# Editing a minibinder against an Actinomycetes ATP-binding protein

The target is an ATP-binding protein from Actinomycetes, possibly a single domain of it.

Target sequence: MTQPGLDITFVTEDLYTLRASVAAHAAEFGLADPGLSRLLVVATELATNAIRHGGGSGRLRLWRADGAVYCEVSDEGTGIADPGNAGTQRVPLSEQGGRGLWVVRQFTDAFDISGGPSGAVVTVKIFI

Starting binder: MTKKEIKEVVKLAKKFLKEVGELSNEAAIYKAEKFIDEIDDYIEDNPNPDHDIIKAYSALLILYHGRERVQERMEREAAAQ

The two are predicted to dock like this:
């Protein structure tokens, strides 16, 4: 029995622990640097967005499929307005919101946002 | 921004990260923000940054996102004295 994907719930205090879990599982899937380092940035920004948007917690899933690592972060917040344009433009740190998804788009090979009034789901892909 | 310039930014950011374990004052927060903004500028025009740049950026982001928890702890400790 090989190792299954990662599926965990996280809260604000867990960012260092979350990063360590993502790194270990992604390395097990065969993702190496720079992709591994890119994924760690992505997971950090997605988790932060979920915590701030989703009421202090979120869920992260990590799996390997079709020569890629997939990372999915979900929350139970109000969703993302205009998902087709979310993160398409850089927003300075000094402004509220939006910057994290811009970063995620820069570091991933595919990006998808879905969800409705009960929360957002952001799924990314990084080729191995 | 040139490759030489971003390498210098990353070098200084790594030194900052070693000297500052947490963002416990406004000057440290401002400095972290400046490093992040400079790396953002580079990434915008250079979508495949070197591994070293990505690692420093990741460390800065983790440090920055933890700043509110640090402030809350310091306020509790100050009130207890």
């Amino acid at each position: 029995m090989t190792q299954p994907g990662l599926d965990i719930t996280f809260v604000t205090e867990d960012l260092y622990t979350l990063r360590a879990s993502v790194a270990a599982h992604a390395a097990e899937f065969g993702l190496a640097d720079p992709g591994l380092s890119r994924l760690l940035v992505v997971a950090t920004e997605l988790a932060t967005n979920a915590i701030r948007h989703g009421g202090g917690s979120g869920r992260l899933r990590l799996w390997r499929a079709d020569g890629a690592v997939y990372c999915e972060v979900s929350d139970e917040g109000t969703g993302i307005a205009d998902p087709g344009n979310a993160g398409t433009q850089r927003v300075p740190l000094s402004e509220q919101g939006g910057r994290g998804l811009w970063v995620v788009r820069q570091f991933t090979d595919a990006f998808d946002i879905s969800g409705g009034p009960s929360g957002a789901v952001v799924t990314v892909k990084i080729f191995i | 921004m040139t490759k030489k310039e971003i390498k210098e930014v990353v070098k200084l950011a790594k030194k900052f990260l070693k000297e500052v374990g947490e963002l416990s004052n406004e000057a440290a927060i401002y400095k972290a923000e400046k490093f992040i903004d400079e790396i953002d500028d580079y990434i915008e025009d250079n979508p495949n940054p070197d591994h070293d740049i990505i690692k420093a950026y990741s460390a800065l982001l983790i440090l920055y996102h933890g700043r509110e928890r640090v402030q809350e702890r310091m306020e509790r400790e100050a009130a207890a004295q």

All structures and changes in binding described here are computed predictions, not measurements.

## Glu44Trp

Glu44Trp, in the binder's second helix, weakens the modelled interaction. The glutamate forms a salt bridge with Arg90, in a target loop, and rests against the target's Trp102. Tryptophan touches both but offers no negative charge, and nearby binder contacts fall away. Its extra surface apparently cannot replace the ion pair.

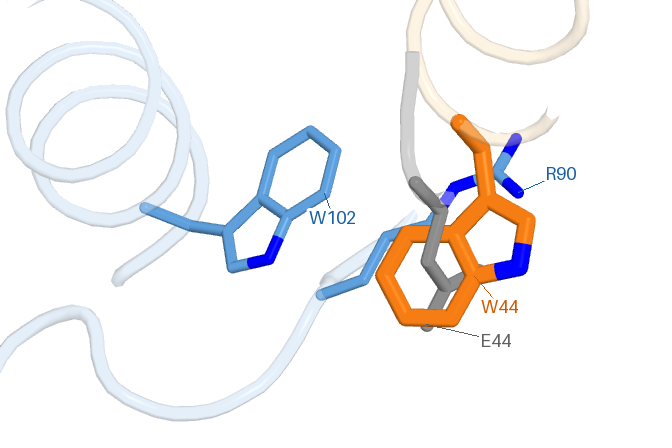
Glu44Trp beside target Arg90 and Trp102, with the old side chain gray, the new one orange and target residues blue. The close-ups each come from a single predicted structure, whose polar contacts are dashed; some don't hold up in repeat predictions, and the text doesn't count them.

## Ser58Asp

With Ser58Asp, in the binder's third helix, the modelled interaction gets stronger. Serine only grazes the target's Arg19, Leu40 and Val41. Aspartate makes a salt bridge with Arg19 and sits against Val41, probably benefiting from a positive charge that serine leaves unused. Elsewhere, binder Asp40 gains a backbone hydrogen bond with target Arg90. This design becomes the running best.

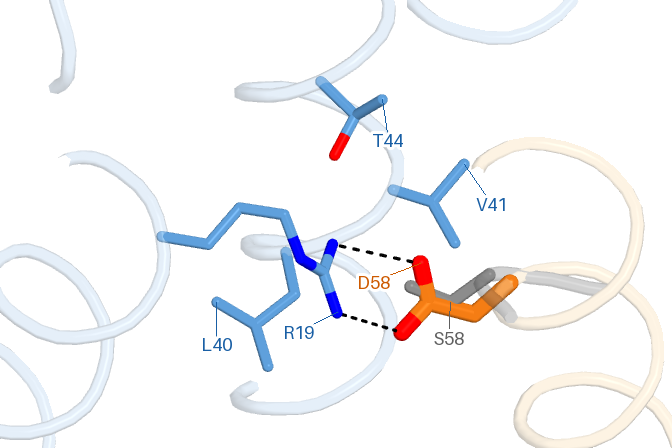
Ser58Asp with target Arg19, Leu40, Val41 and Thr44.

## Lys55Gly

Lys55Gly makes the modelled interaction much weaker, leaving no reliable binding pose. This third-helix lysine merely brushes the target's Ser37, so its contacts do not explain the loss. Glycine's flexibility may destabilize the helix that presents the neighboring side chains.

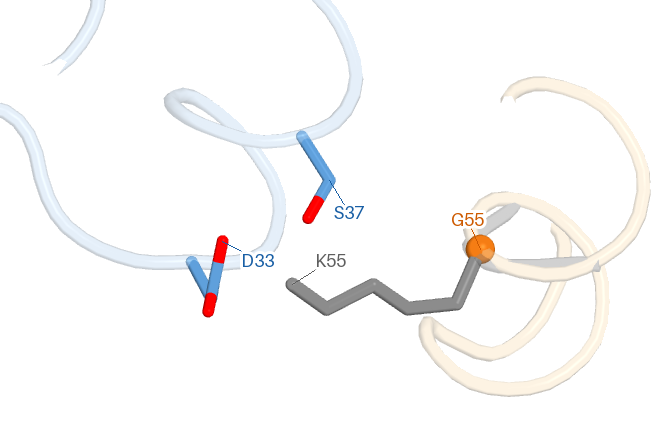
Lys55Gly overlaid on the earlier pose, near target Asp33 and Ser37.

## Asp58Asn

The modelled interaction weakens sharply with Asp58Asn. Asparagine still lies against the target's Val41, but trades the Arg19 salt bridge for a hydrogen bond to the backbone of target Ser37. Binder Asp40 also loses its backbone bond with Arg90. Because aspartate and asparagine are so close in shape, charge is the likely difference.

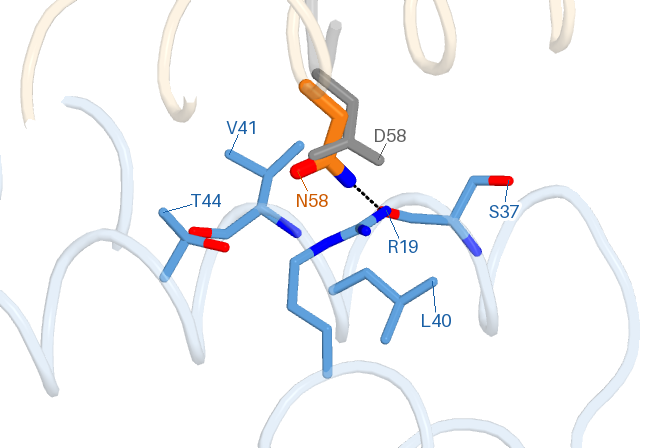
Asp58Asn among target Arg19, Ser37, Leu40, Val41 and Thr44.

## Glu68Asp

Glu68Asp leaves the modelled interaction far weaker, and the binder's placement becomes uncertain. The glutamate, further along the third helix, has only a glancing contact with the target's Arg52, too little to explain this. Aspartate keeps the charge, so its shorter reach or lower helix propensity may be responsible.

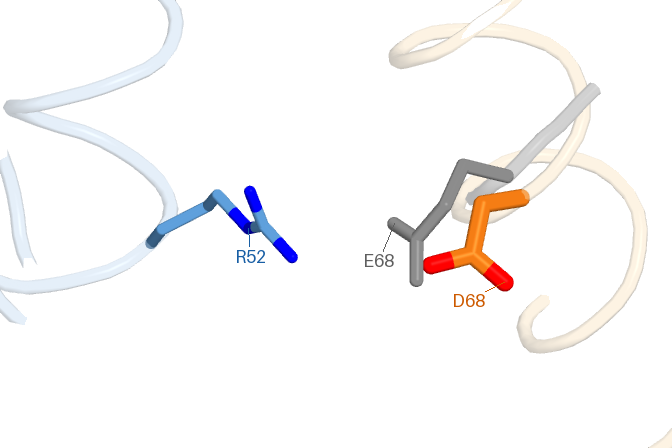
Glu68Asp overlaid on the earlier pose, near target Arg52.

## Pro49Trp

Pro49Trp, in the loop between the binder's second and third helices, gives a weaker modelled interaction. Proline scarcely reaches the target's Phe107, whereas tryptophan lies against both Gln106 and Phe107. Binder Lys55 gains a salt bridge with target Asp33, but binder Asn48 loses its hydrogen bond to target Arg38. Removing the rigid proline may disturb the loop enough to outweigh the gains.

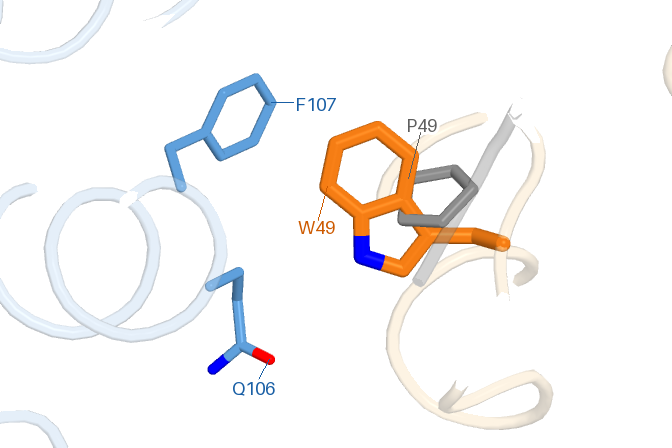
Pro49Trp beside target Gln106 and Phe107, with the old binder overlaid on the new pose.

## Glu44Arg

Under Glu44Arg, the modelled interaction becomes much weaker. The salt bridge with the target's Arg90 gives way to positive charges close together, and the contact with Trp102 disappears, as does the backbone bond between binder Asp40 and Arg90. Repulsion plausibly adds to the cost of losing the bridge.

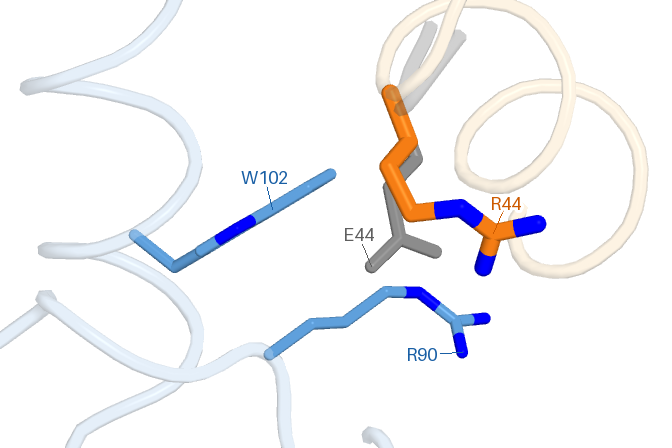
Glu44Arg with target Arg90 and Trp102.

## Asp58Ile

Asp58Ile greatly weakens the modelled interaction, and no dependable pose emerges. Isoleucine might seem a good neighbor for the target's Val41, but it cannot pair with Arg19 as aspartate does. Its branched side chain may also crowd the site.

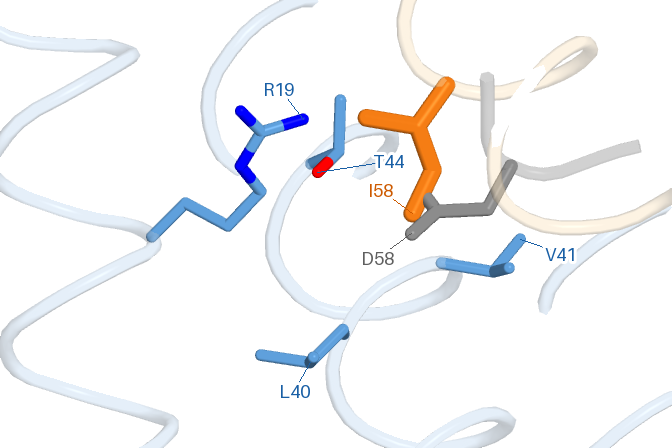
Asp58Ile with target Arg19, Leu40, Val41 and Thr44.

## His51Gln

A far weaker modelled interaction follows His51Gln, with no trustworthy arrangement of the complex. In the running best, this histidine near the start of the third helix rests against Asp33 in a target loop. Flexible, polar glutamine may cover that surface less well than a ring, though so modest a contact hardly explains the size of the loss.

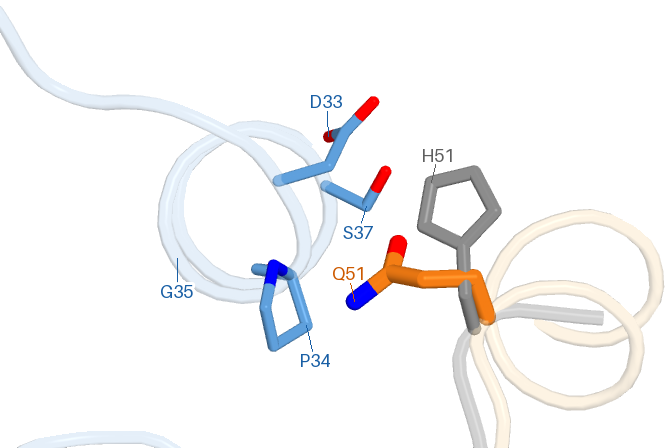
His51Gln overlaid on the earlier pose, near target Asp33, Pro34, Gly35 and Ser37.

## Asp40Thr

With Asp40Thr, in the second helix, the modelled interaction gets weaker. Aspartate forms a salt bridge with the target's Arg99, touches Arg90 and Trp102, and shares a backbone hydrogen bond with Arg90. Threonine still touches these residues and hydrogen-bonds to Arg99, but loses the bridge and the backbone bond. Binder Ile43 also slips away from target Trp102 and Gln106, suggesting that threonine's branched shape disturbs the local fit.

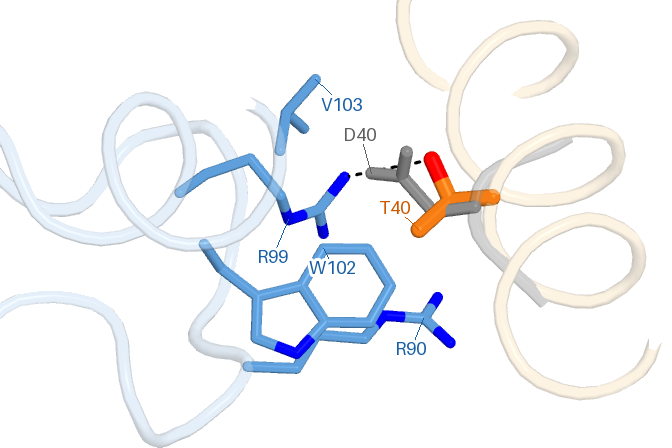
Asp40Thr among target Arg90, Arg99, Trp102 and Val103.

## Glu44Asp

Glu44Asp weakens the modelled interaction severely, and the binder finds no convincing pose. The charge is unchanged, but the side chain is one carbon shorter. Glutamate's length is probably needed to reach the target's Arg90 while lying against Trp102.

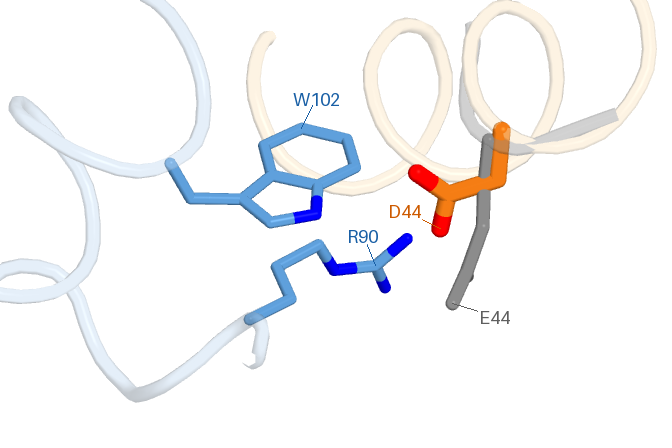
Glu44Asp overlaid on the earlier pose, near target Arg90 and Trp102.

## Tyr64Leu

The modelled interaction is much weaker after Tyr64Leu. This third-helix tyrosine lies against Leu93 in a target loop, while leucine keeps no consistent contact with the target. A salt bridge between binder Glu72 and target Arg52 also goes. Hydrophobicity alone seems insufficient without the ring's reach.

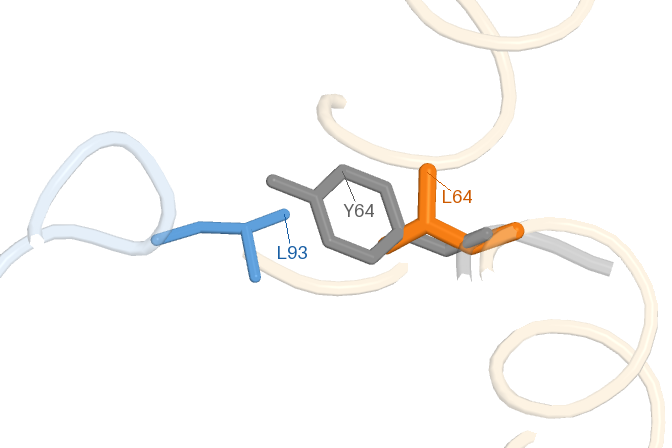
Tyr64Leu beside target Leu93.

## Asp58Phe

Asp58Phe produces a far weaker modelled interaction, with the binding geometry unresolved. Phenylalanine removes the charge that pairs with the target's Arg19 and brings a large ring to the space beside Val41. As with isoleucine, both lost charge and crowding may contribute.

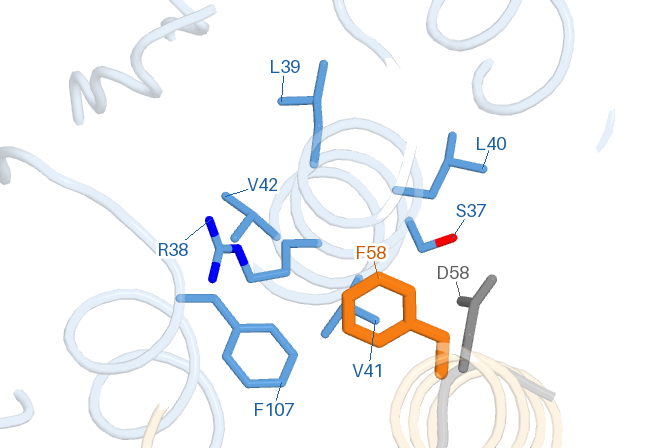
Asp58Phe overlaid on the earlier pose, near target Ser37, Arg38, Leu40, Val41 and Phe107.

## His51Leu

His51Leu strengthens the modelled interaction. Leucine keeps histidine's contact with the target's Asp33 and extends it to Pro34, whose nonpolar ring suits a hydrophobic partner. Binder Lys55 also gains a salt bridge with Asp33. That bridge appeared with Pro49Trp too, without a net benefit, so the improved packing probably matters here. This design, carrying Ser58Asp + His51Leu, becomes the running best.

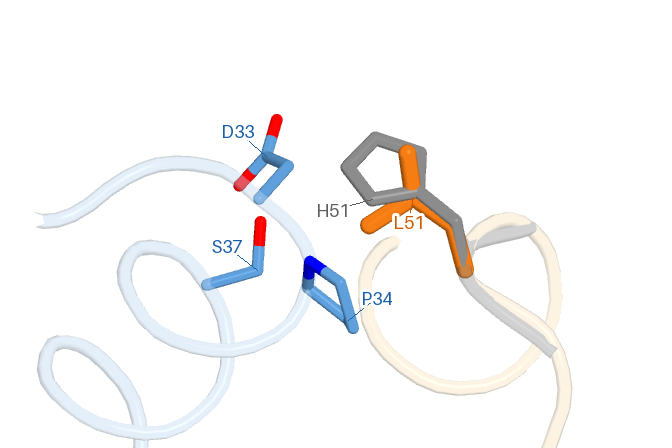
His51Leu with target Asp33, Pro34 and Ser37.

## Asp40Asn

Asp40Asn leaves the modelled interaction essentially unchanged. Asparagine gives up the salt bridge with the target's Arg99 but stays against Arg90 and Trp102. It also makes the backbone hydrogen bond with Arg90, which the running best now lacks. Binder Tyr57 loses its hydrogen bond to Arg99 and its contact with target Phe107. Taken with the threonine result, this suggests that shape matters more than charge at position 40. The running best keeps aspartate.

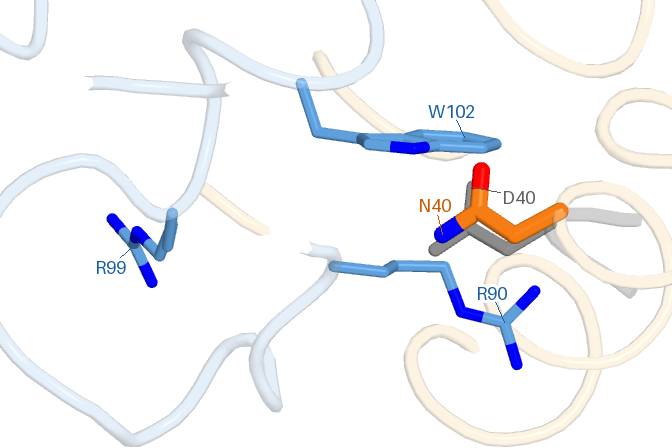
Asp40Asn with target Arg90, Arg99 and Trp102.

## Leu51Asn

With Leu51Asn, the modelled interaction gets weaker. Asparagine touches the target's Asp33 and Pro34, as leucine does, and adds hydrogen bonds to Asp33 and Ser37. Polar groups must shed water to form such bonds, which may leave less net benefit than leucine's nonpolar packing provides.

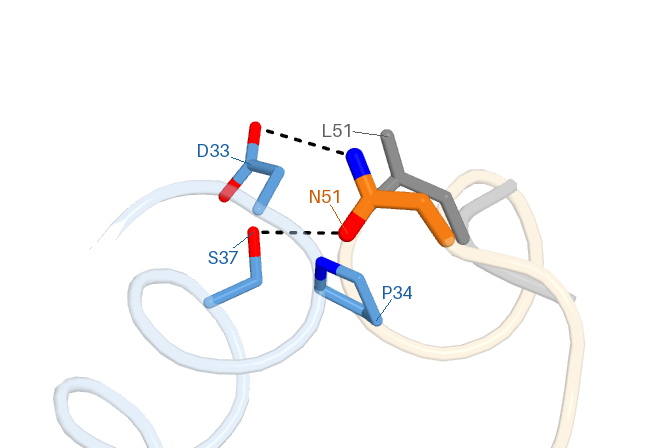
Leu51Asn with target Asp33, Pro34 and Ser37.

## The resulting binder

The best design overall carries Ser58Asp + His51Leu. Its modelled interaction is far stronger than that of the starting binder, and its interface is predicted with confidence.

Final binder: MTKKEIKEVVKLAKKFLKEVGELSNEAAIYKAEKFIDEIDDYIEDNPNPDLDIIKAYDALLILYHGRERVQERMEREAAAQ

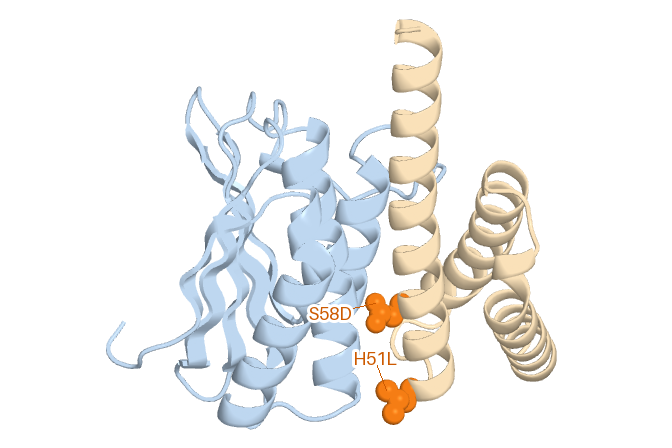
The final complex, with the target pale blue, the binder pale orange and the changed side chains as orange spheres.

## What the predictions favor

The predictions favor acidic side chains of the right length opposite the target's arginines: aspartate at binder position 58 for Arg19, and glutamate at 44 for Arg90. Position 40, facing target Arg99 and Trp102, accepts aspartate or asparagine but fares worse with threonine.

For packing, they favor leucine at binder position 51, against target Asp33 and Pro34, and tyrosine at 64, against target Leu93. Binder Ile43, Ile54 and Tyr57 also gather around target Phe107, and binder His65 hydrogen-bonds to target Glu45, though no edit tests these positions.

Binder Pro49, Lys55 and Glu68 are best retained, since the replacements tried weaken predicted binding even though the original contacts are slight. The substitutions to avoid are neutral or bulky residues at 58, a shortened acid or a nonacidic residue at 44, polar amides at 51, a smaller aliphatic side chain at 64, and glycine within the helix at 55.